Scientist: The target is a GIY-YIG domain-containing protein from Bacteroidota, possibly a single domain of it: MDEFVVYILYPKKFSKNYTGFTSNLVARFNSHNLLETKGYTLKFRPWKVIHVEFFDSKSKAMKSEKHLKTSIGRDFIQKLITNR

The starting design is a 75-residue minibinder: QEEREREERMREAMDKAMEVLGDKKLSMKEKRARLRALKKEYGIRLRGPFTYNVPLVDFNSEELEAFLNFPREDQ

Backbone model:
């Protein structure tokens, strides 16, 4: 049974972040950082993983991802970035 | 209370795993060996939701893979 991961990426040189979820973060991360030849994440390489949440269901992961995209979630993400 | 202790134990294991992966003096082979030992010592098995804040450490692909697989069951 696959596990689901909500993740937050942060590029070193830019004031950006990216929140998503996946059942295979290694593959997804390599796609963002190395393999993709188009798209948003290509512009801001290299990316770092700054946060992970592990879930045993897709619905739980989606719920958490949605929360991270609210104003409360954005404040949480900003604290992750500024405390580093 | 048992769930609290299990979460603390998992978090402690993850912190130690991060120290291993961040140690630039270790080869990747040595890192994998130490992570296997930690996994066995702590009896790592992911059970239910678990959240971990990752320090801003530059992981290469092998290190990231090892980190993400650390809390998972071995094949």
């Amino acid at each position: 049974m696959d596990e689901f991961v909500v993740y937050i990426l942060y590029p070193k040189k830019f004031s950006k972040n990216y929140t998503g979820f996946t059942s295979n973060l290694v593959a997804r991360f390599n796609s963002h950082n190395l393999l993709e030849t188009k798209g948003y994440t290509l512009k801001f390489r290299p990316w770092k993983v700054i946060h992970v949440e592990f879930f045993d269901s897709k619905s739980k992961a989606m719920k958490s991802e949605k929360h991270l995209k609210t104003s409360i979630g954005r404040d949480f993400i900003q604290k992750l970035i500024t405390n580093r | 209370q048992e769930e609290r202790e299990r979460e603390e134990r998992m978090r402690e294991a993850m912190d130690k795993a991060m120290e291993v992966l961040g140690d630039k003096k270790l080869s990747m082979k040595e890192k994998r060996a130490r992570l296997r030992a930690l996994k066995k010592e702590y009896g790592i098995r992911l059970r239910g939701p678990f959240t971990y804040n990752v320090p801003l450490v530059d992981f290469n692909s092998e290190e990231l893979e090892a980190f993400l697989n650390f809390p998972r069951e071995d094949q």

How does it sit?

Colleague: Binder residues 50 to 54 pair with a target strand, making backbone hydrogen bonds to target Phe54, Val52 and Ile50. The binder's third helix rests against target Leu25, Val26 and Phe29. All structures and outcomes here are computed predictions, untested by experiment.

Scientist: Does threonine in place of Val54 make the binder less effective?

Colleague: No, it is predicted to be about equally effective, so valine stays. This loop residue keeps its backbone pairing and trades packing on target Val49 for hydrogen bonds to the backbone of target Val49 and Ile50, perhaps an even exchange.

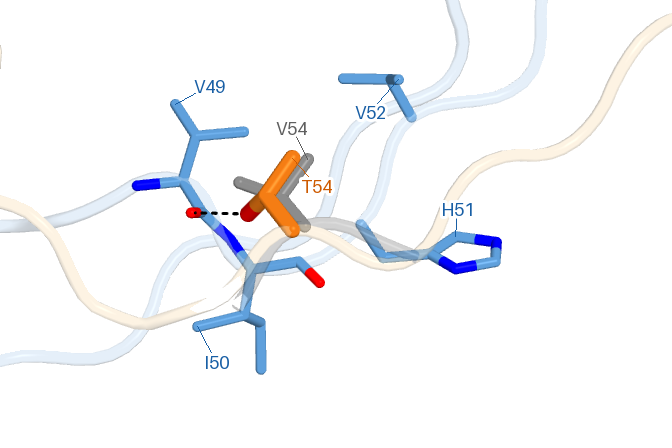
Threonine (orange) in place of binder Val54 (gray), with target Val49 to Val52 in blue. In every panel, a dashed line is a polar contact in that particular model; only those that persist from model to model count as bonds in the text.

Scientist: Would a mutant with methionine in place of both Pro49 and Pro55, and tyrosine in place of Arg72, beat the working design?

Colleague: Probably not; they come out even, and none is kept. Both loop methionines roughly reproduce the prolines' contacts. Tyr72 gives up a salt bridge to target Glu3 but hydrogen-bonds to the backbone of target Phe4 and Phe55.

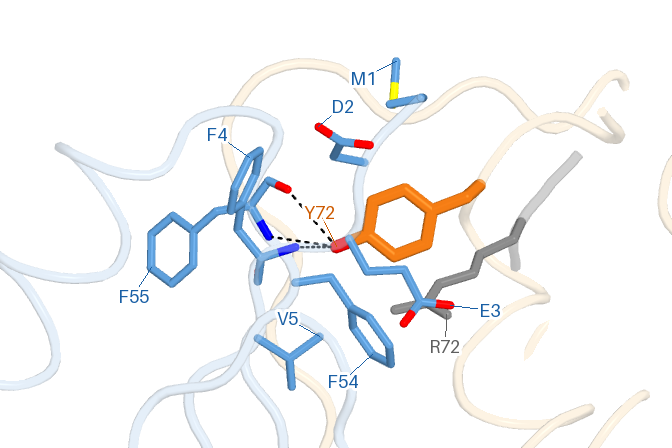
Tyrosine in place of Arg72, with target Glu3, Phe4, Phe54 and Phe55.

Scientist: Does arginine in place of Thr51 weaken binding?

Colleague: No, it strengthens predicted binding and joins the working design. Threonine on this strand simply lies against target Glu53. The longer, positively charged arginine adds a salt bridge to it, which likely explains the gain.

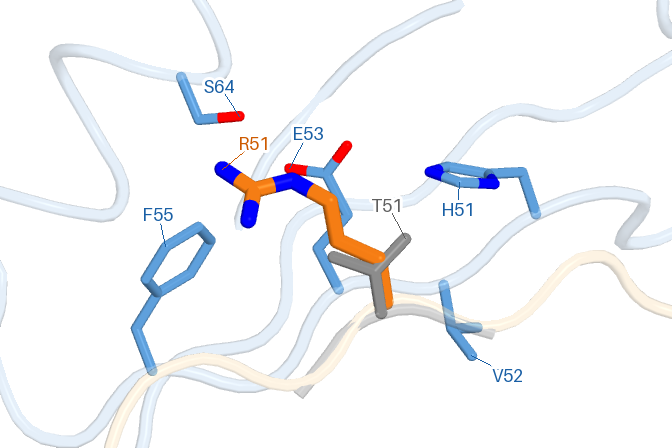
Arginine in place of Thr51, with target His51, Glu53 and Phe55.

Scientist: Do leucine in place of Val54 and phenylalanine in place of Leu56 make the binder less effective?

Colleague: No, more effective in the prediction, and both are kept. Leu54 retains valine's contacts along target residues 49 to 52. In the working design Leu56 only grazes target Lys48, whereas Phe56 reaches target Tyr10, Ile50 and Arg84. Larger hydrophobic groups may suit this loop, though neither earns separate credit.

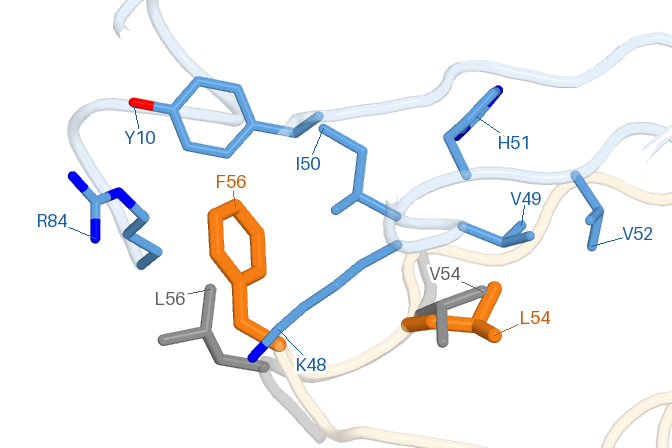
Leucine and phenylalanine in place of Val54 and Leu56, with target Tyr10, Ile50 and Arg84.

Scientist: Would arginine in place of Met14, glutamate in place of Pro55 and serine in place of Asp58 beat the working design?

Colleague: Probably not; the mutant falls far short, with no reliable placement on the target. Met14, in the first helix, and Pro55 make little contact, but Asp58 forms salt bridges with target Lys12 and Lys48. Losing those may contribute.

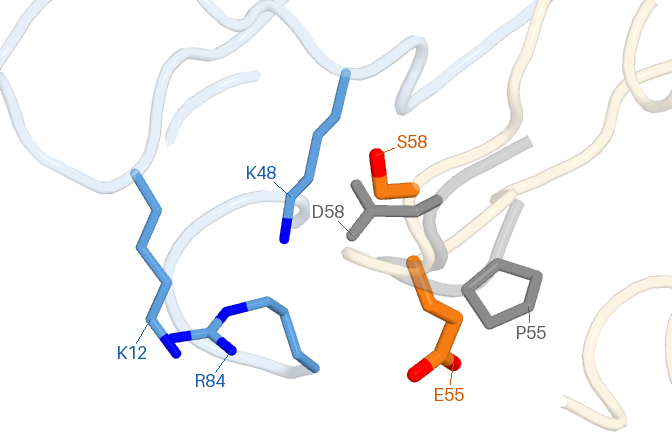
Serine and glutamate in place of Asp58 and Pro55, with target Lys12, Lys48 and Arg84.

Scientist: Does binding weaken with glycine in place of Leu54, tryptophan in place of Phe56 and tyrosine in place of Asp58?

Colleague: Yes, predicted binding drops sharply, and no trustworthy complex emerges. Glycine removes the side chain covering target residues 49 to 52, tyrosine removes the charge facing the target lysines, and tryptophan adds bulk. Any could be responsible.

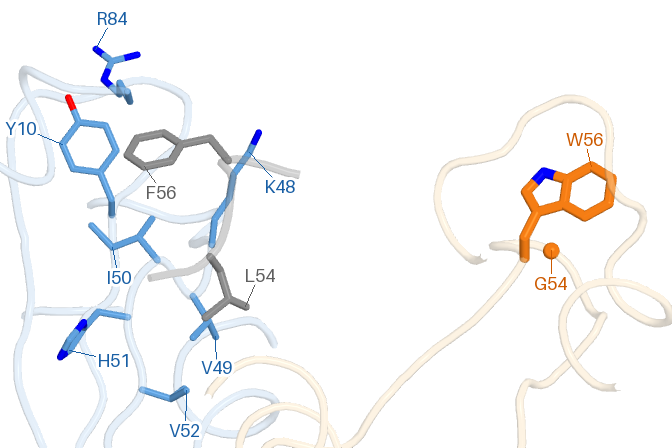
Tryptophan and glycine in place of Phe56 and Leu54, overlaid on the earlier pose, with target Tyr10, Ile50 and Arg84.

Scientist: Is the binder less effective with tyrosine in place of Phe50 and serine in place of Asn53?

Colleague: Yes, it is predicted to be less effective. Tyr50 preserves the strand's contacts with target Phe54. Ser53 still hydrogen-bonds to target His51 but loses target Leu80, so its shorter reach is a possible cause.

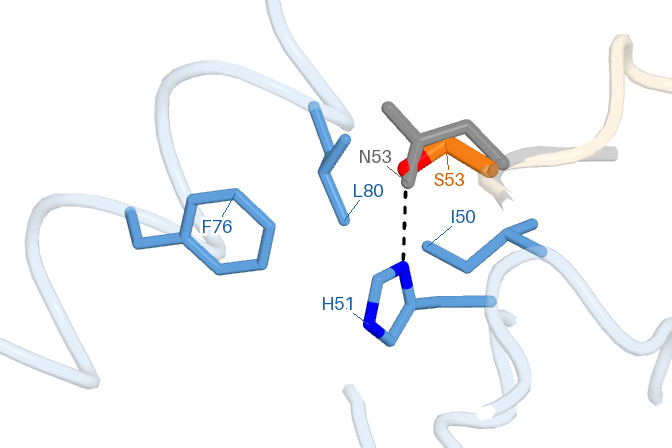
Serine in place of Asn53, with target His51 and Leu80.

Scientist: If built, would a mutant with arginine in place of Gly48, glutamate in place of Pro55 and leucine in place of Phe59 beat the working design?

Colleague: Most likely, yes, by a wide margin, and all three carry forward. Gly48 hardly meets the target, while Arg48 lies against target Met1, Phe54, Phe55 and Asp56 and forms a salt bridge with target Glu3. Glu55 and Leu59 only brush the surface, and binder Phe56 loses target Tyr10 and Ile50. Arginine looks the likeliest contributor, though this mutant doesn't isolate it.

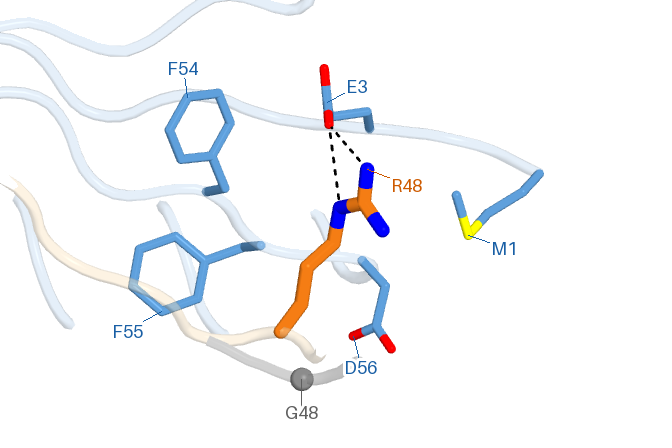
Arginine in place of Gly48, with target Met1, Glu3, Phe54, Phe55 and Asp56.

Scientist: Does asparagine in place of Tyr52 weaken binding?

Colleague: Yes, severely in the prediction, leaving no dependable pose. Tyr52 pairs with target Val52 through its backbone, so the contacts don't explain this. Tyrosine favors strands more than asparagine does and may support the binder's own structure.

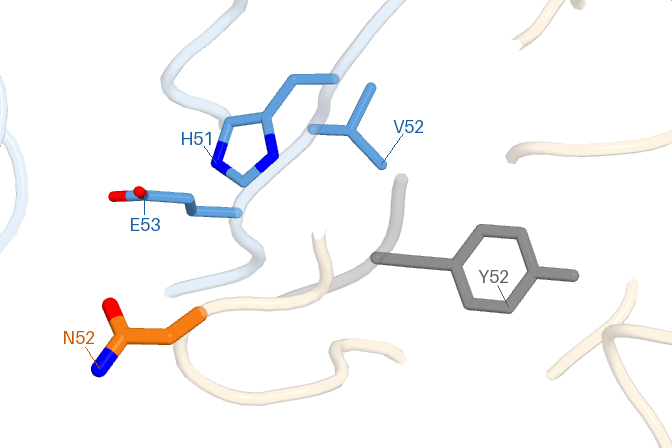
Asparagine in place of Tyr52, overlaid on the earlier pose, with target His51, Val52 and Glu53.

Scientist: Do tryptophan in place of Leu46, isoleucine in place of Leu54 and glutamine in place of Phe56 make the binder less effective?

Colleague: Yes, far less, as modelled. Position 46 loses target Phe54, and position 56 loses target Arg84. Ile54 gains a backbone hydrogen bond to that arginine but stops covering target His51 and Val52. Thinner packing across these loops plausibly accounts for it.

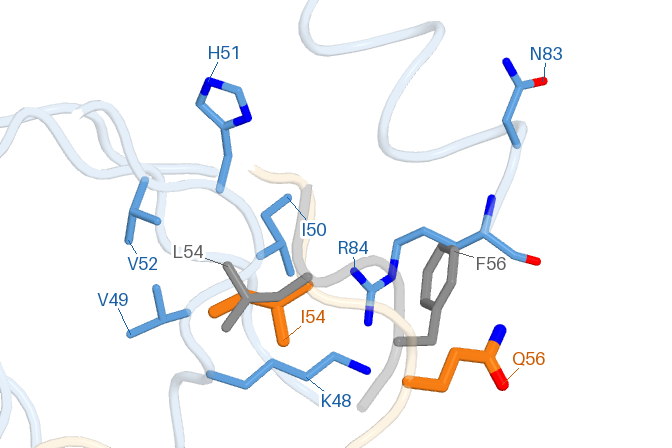
Isoleucine and glutamine in place of Leu54 and Phe56, with target Ile50, Val52 and Arg84.

Scientist: Would methionine in place of Tyr52, tryptophan in place of Asp58 and isoleucine in place of Leu64 outdo the working design?

Colleague: Probably not; the mutant falls far behind and cannot be placed confidently. It alters the pairing strand, removes the salt bridge to target Lys12 and reshapes a helix residue touching target Phe29 and Val49, so the cause is unresolved.

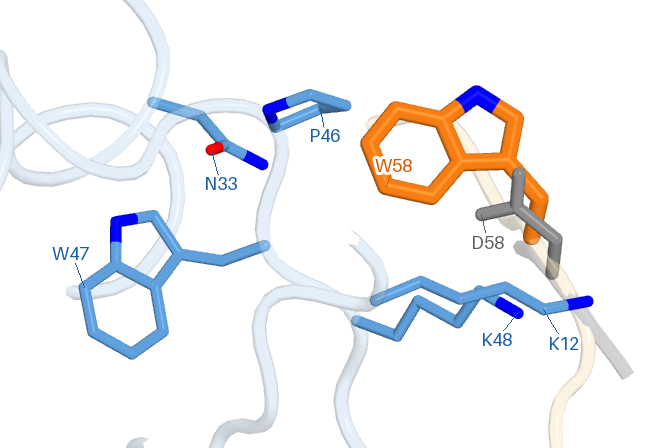
Tryptophan in place of Asp58, with target Lys12 and Lys48.

Scientist: Do glycine in place of Arg48 and histidine in place of Asn53 weaken binding?

Colleague: Yes, computed binding is much weaker. Glycine surrenders arginine's broad packing and its salt bridge to target Glu3. His53 keeps target Leu80 but hydrogen-bonds to the backbone of target Ile50 instead of target His51. Both changes may matter.

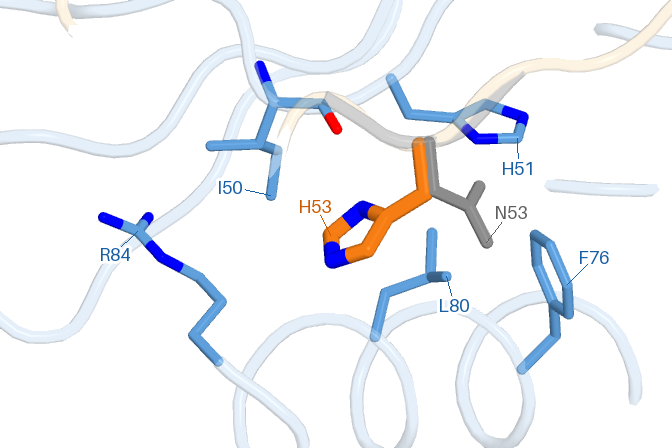
Histidine in place of Asn53, with target Ile50, His51 and Leu80.

Scientist: Is the binder less effective with valine in place of Pro49 and serine in place of Arg51?

Colleague: Yes, it is expected to be far less effective, and its placement is uncertain. Serine cannot form the salt bridge to target Glu53, and replacing proline may loosen the loop resting on target Phe55.

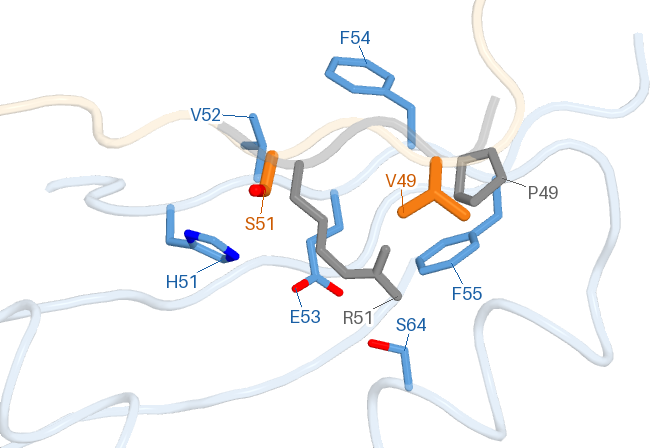
Serine and valine in place of Arg51 and Pro49, with target Glu53 and Phe55.

Scientist: Would methionine in place of Phe67 and tyrosine in place of Leu68 beat the working design?

Colleague: Probably not; they are about level, so neither is adopted. In the third helix, Met67 has less contact with target Val52, while Tyr68 keeps target Leu25 and Phe54 and adds target Val5, Asn24 and Val26. Loss and gain may cancel.

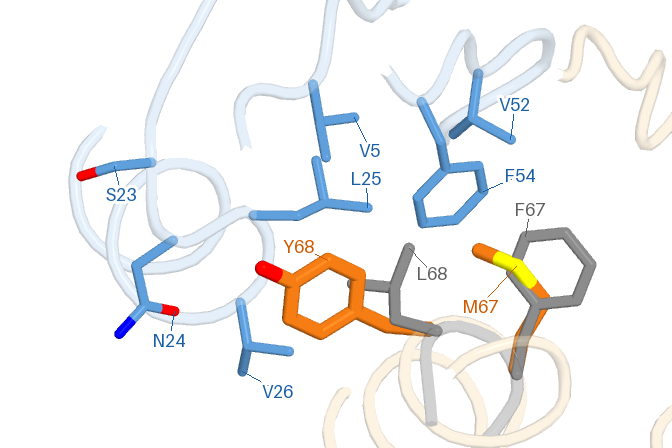
Tyrosine and methionine in place of Leu68 and Phe67, with target Leu25, Val52 and Phe54.

Scientist: Does binding weaken with leucine in place of Glu55, isoleucine in place of Phe56 and arginine in place of Glu65?

Colleague: Yes, the predicted loss is large. Leu55 gains packing on target Ile50, Ile81 and Arg84, but position 56 lets go of that arginine, and binder Arg48 loses target Met1. Position 65 still touches target Val26 despite its reversed charge. The loop may be rearranging unfavorably.

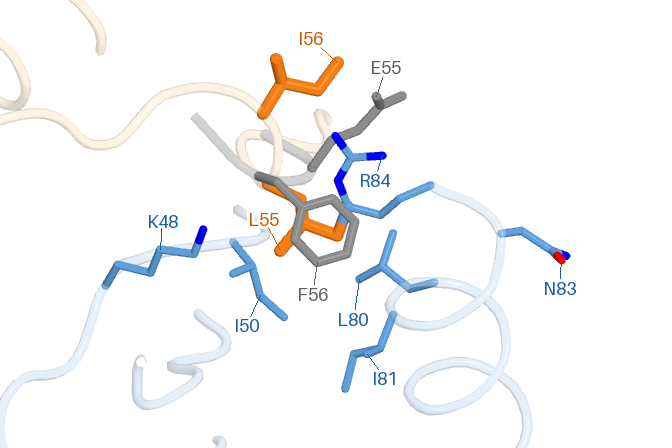
Leucine and isoleucine in place of Glu55 and Phe56, with target Ile50, Ile81 and Arg84.

Scientist: Does phenylalanine in place of Leu54 make the binder less effective?

Colleague: Yes, less effective by prediction. Backbone pairing survives and a hydrogen bond to target Arg84 appears, but packing on target His51 goes. Binder Phe67 and Pro71 also lose target Val52 and Phe54, respectively, suggesting that the ring is too bulky and displaces the third helix.

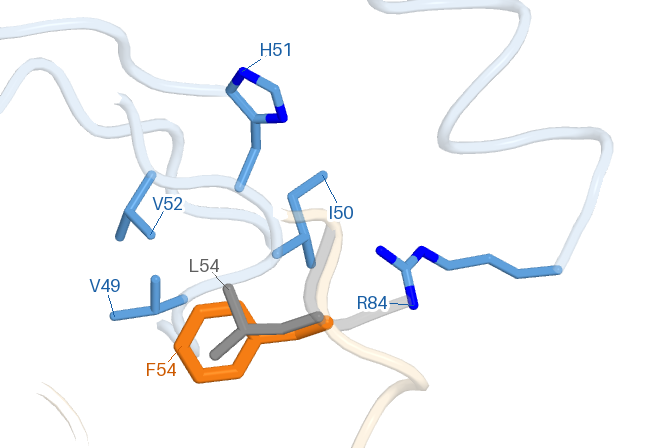
Phenylalanine in place of Leu54, with target Val49 to Val52 and Arg84.

Scientist: Would a mutant with isoleucine in place of Tyr52, methionine in place of Glu55 and lysine in place of Arg72 beat the working design?

Colleague: Probably not; it falls far short. Yet each gains contacts: Ile52 with target Val52 and Phe54, Met55 with target Tyr10, Ile50 and Ile81, and Lys72 with target Glu3. Meanwhile binder Arg48 loses target Met1 and Phe55, and binder Asn53 loses its bond to target His51. New contacts may be displacing more useful ones.

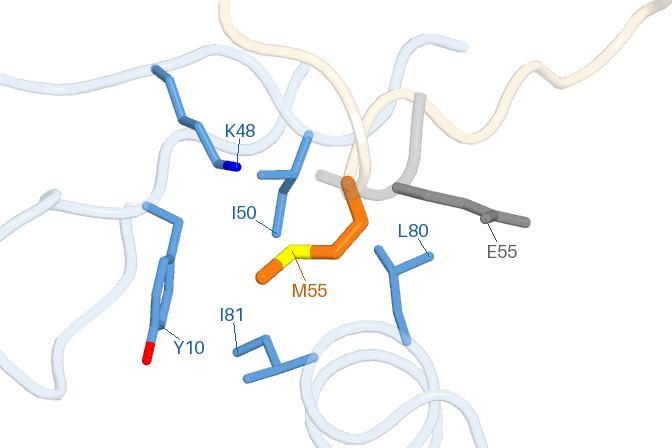
Methionine in place of Glu55, with target Tyr10, Ile50 and Ile81.

Scientist: Do asparagine in place of Arg48 and methionine in place of Glu65 weaken binding?

Colleague: Yes, modelled binding is far weaker. Met65 still meets target Val26, but the shorter, neutral Asn48 loses target Met1 and the salt bridge to target Glu3. Binder Phe67 and Pro71 lose their packing too. Arginine's reach and charge probably matter, though the helix substitution may contribute.

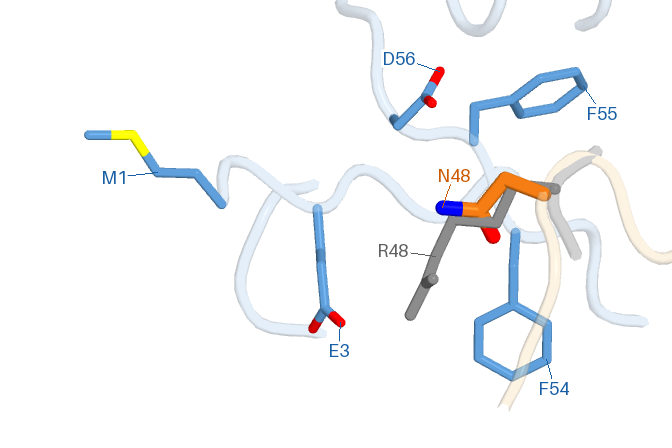
Asparagine in place of Arg48, with target Met1, Glu3 and Phe54.

Scientist: Which design comes out best overall?

Colleague: The working design carrying Arg48, Arg51, Leu54, Glu55, Phe56 and Leu59. It is predicted to bind far better than the start, with a confidently modelled interface: QEEREREERMREAMDKAMEVLGDKKLSMKEKRARLRALKKEYGIRLRRPFRYNLEFVDLNSEELEAFLNFPREDQ

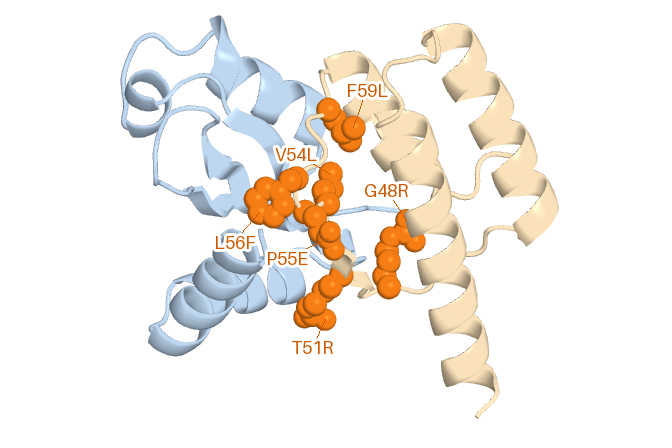
The final complex, with the target pale blue, the binder pale orange and side chains that differ from the start as orange spheres.

Scientist: What does this target want from a binder?

Colleague: The predictions favor backbone pairing along target residues 50 to 54, surrounded by complementary charges. That means binder Arg51 facing target Glu53, the one gain isolated by a single substitution, and probably Arg48 facing target Glu3 and Asp58 near target Lys12 and Lys48.

On the binder, they also favor tyrosine at 52, asparagine at 53 to reach target His51 and Leu80, and medium-sized leucine at 54 together with aromatic Phe56. Hydrophobic residues at 46, 50 and 68 surround target Phe54, while those at 64 and 67 cover target Phe29 and Val52.

They disfavor asparagine at 52, phenylalanine at 54, and combinations that strip the charge from 48, 51 or 58. Extra contacts alone are a poor guide: mutants in which a hydrophobic residue at 55 gains packing lose contacts elsewhere and are predicted to bind far worse.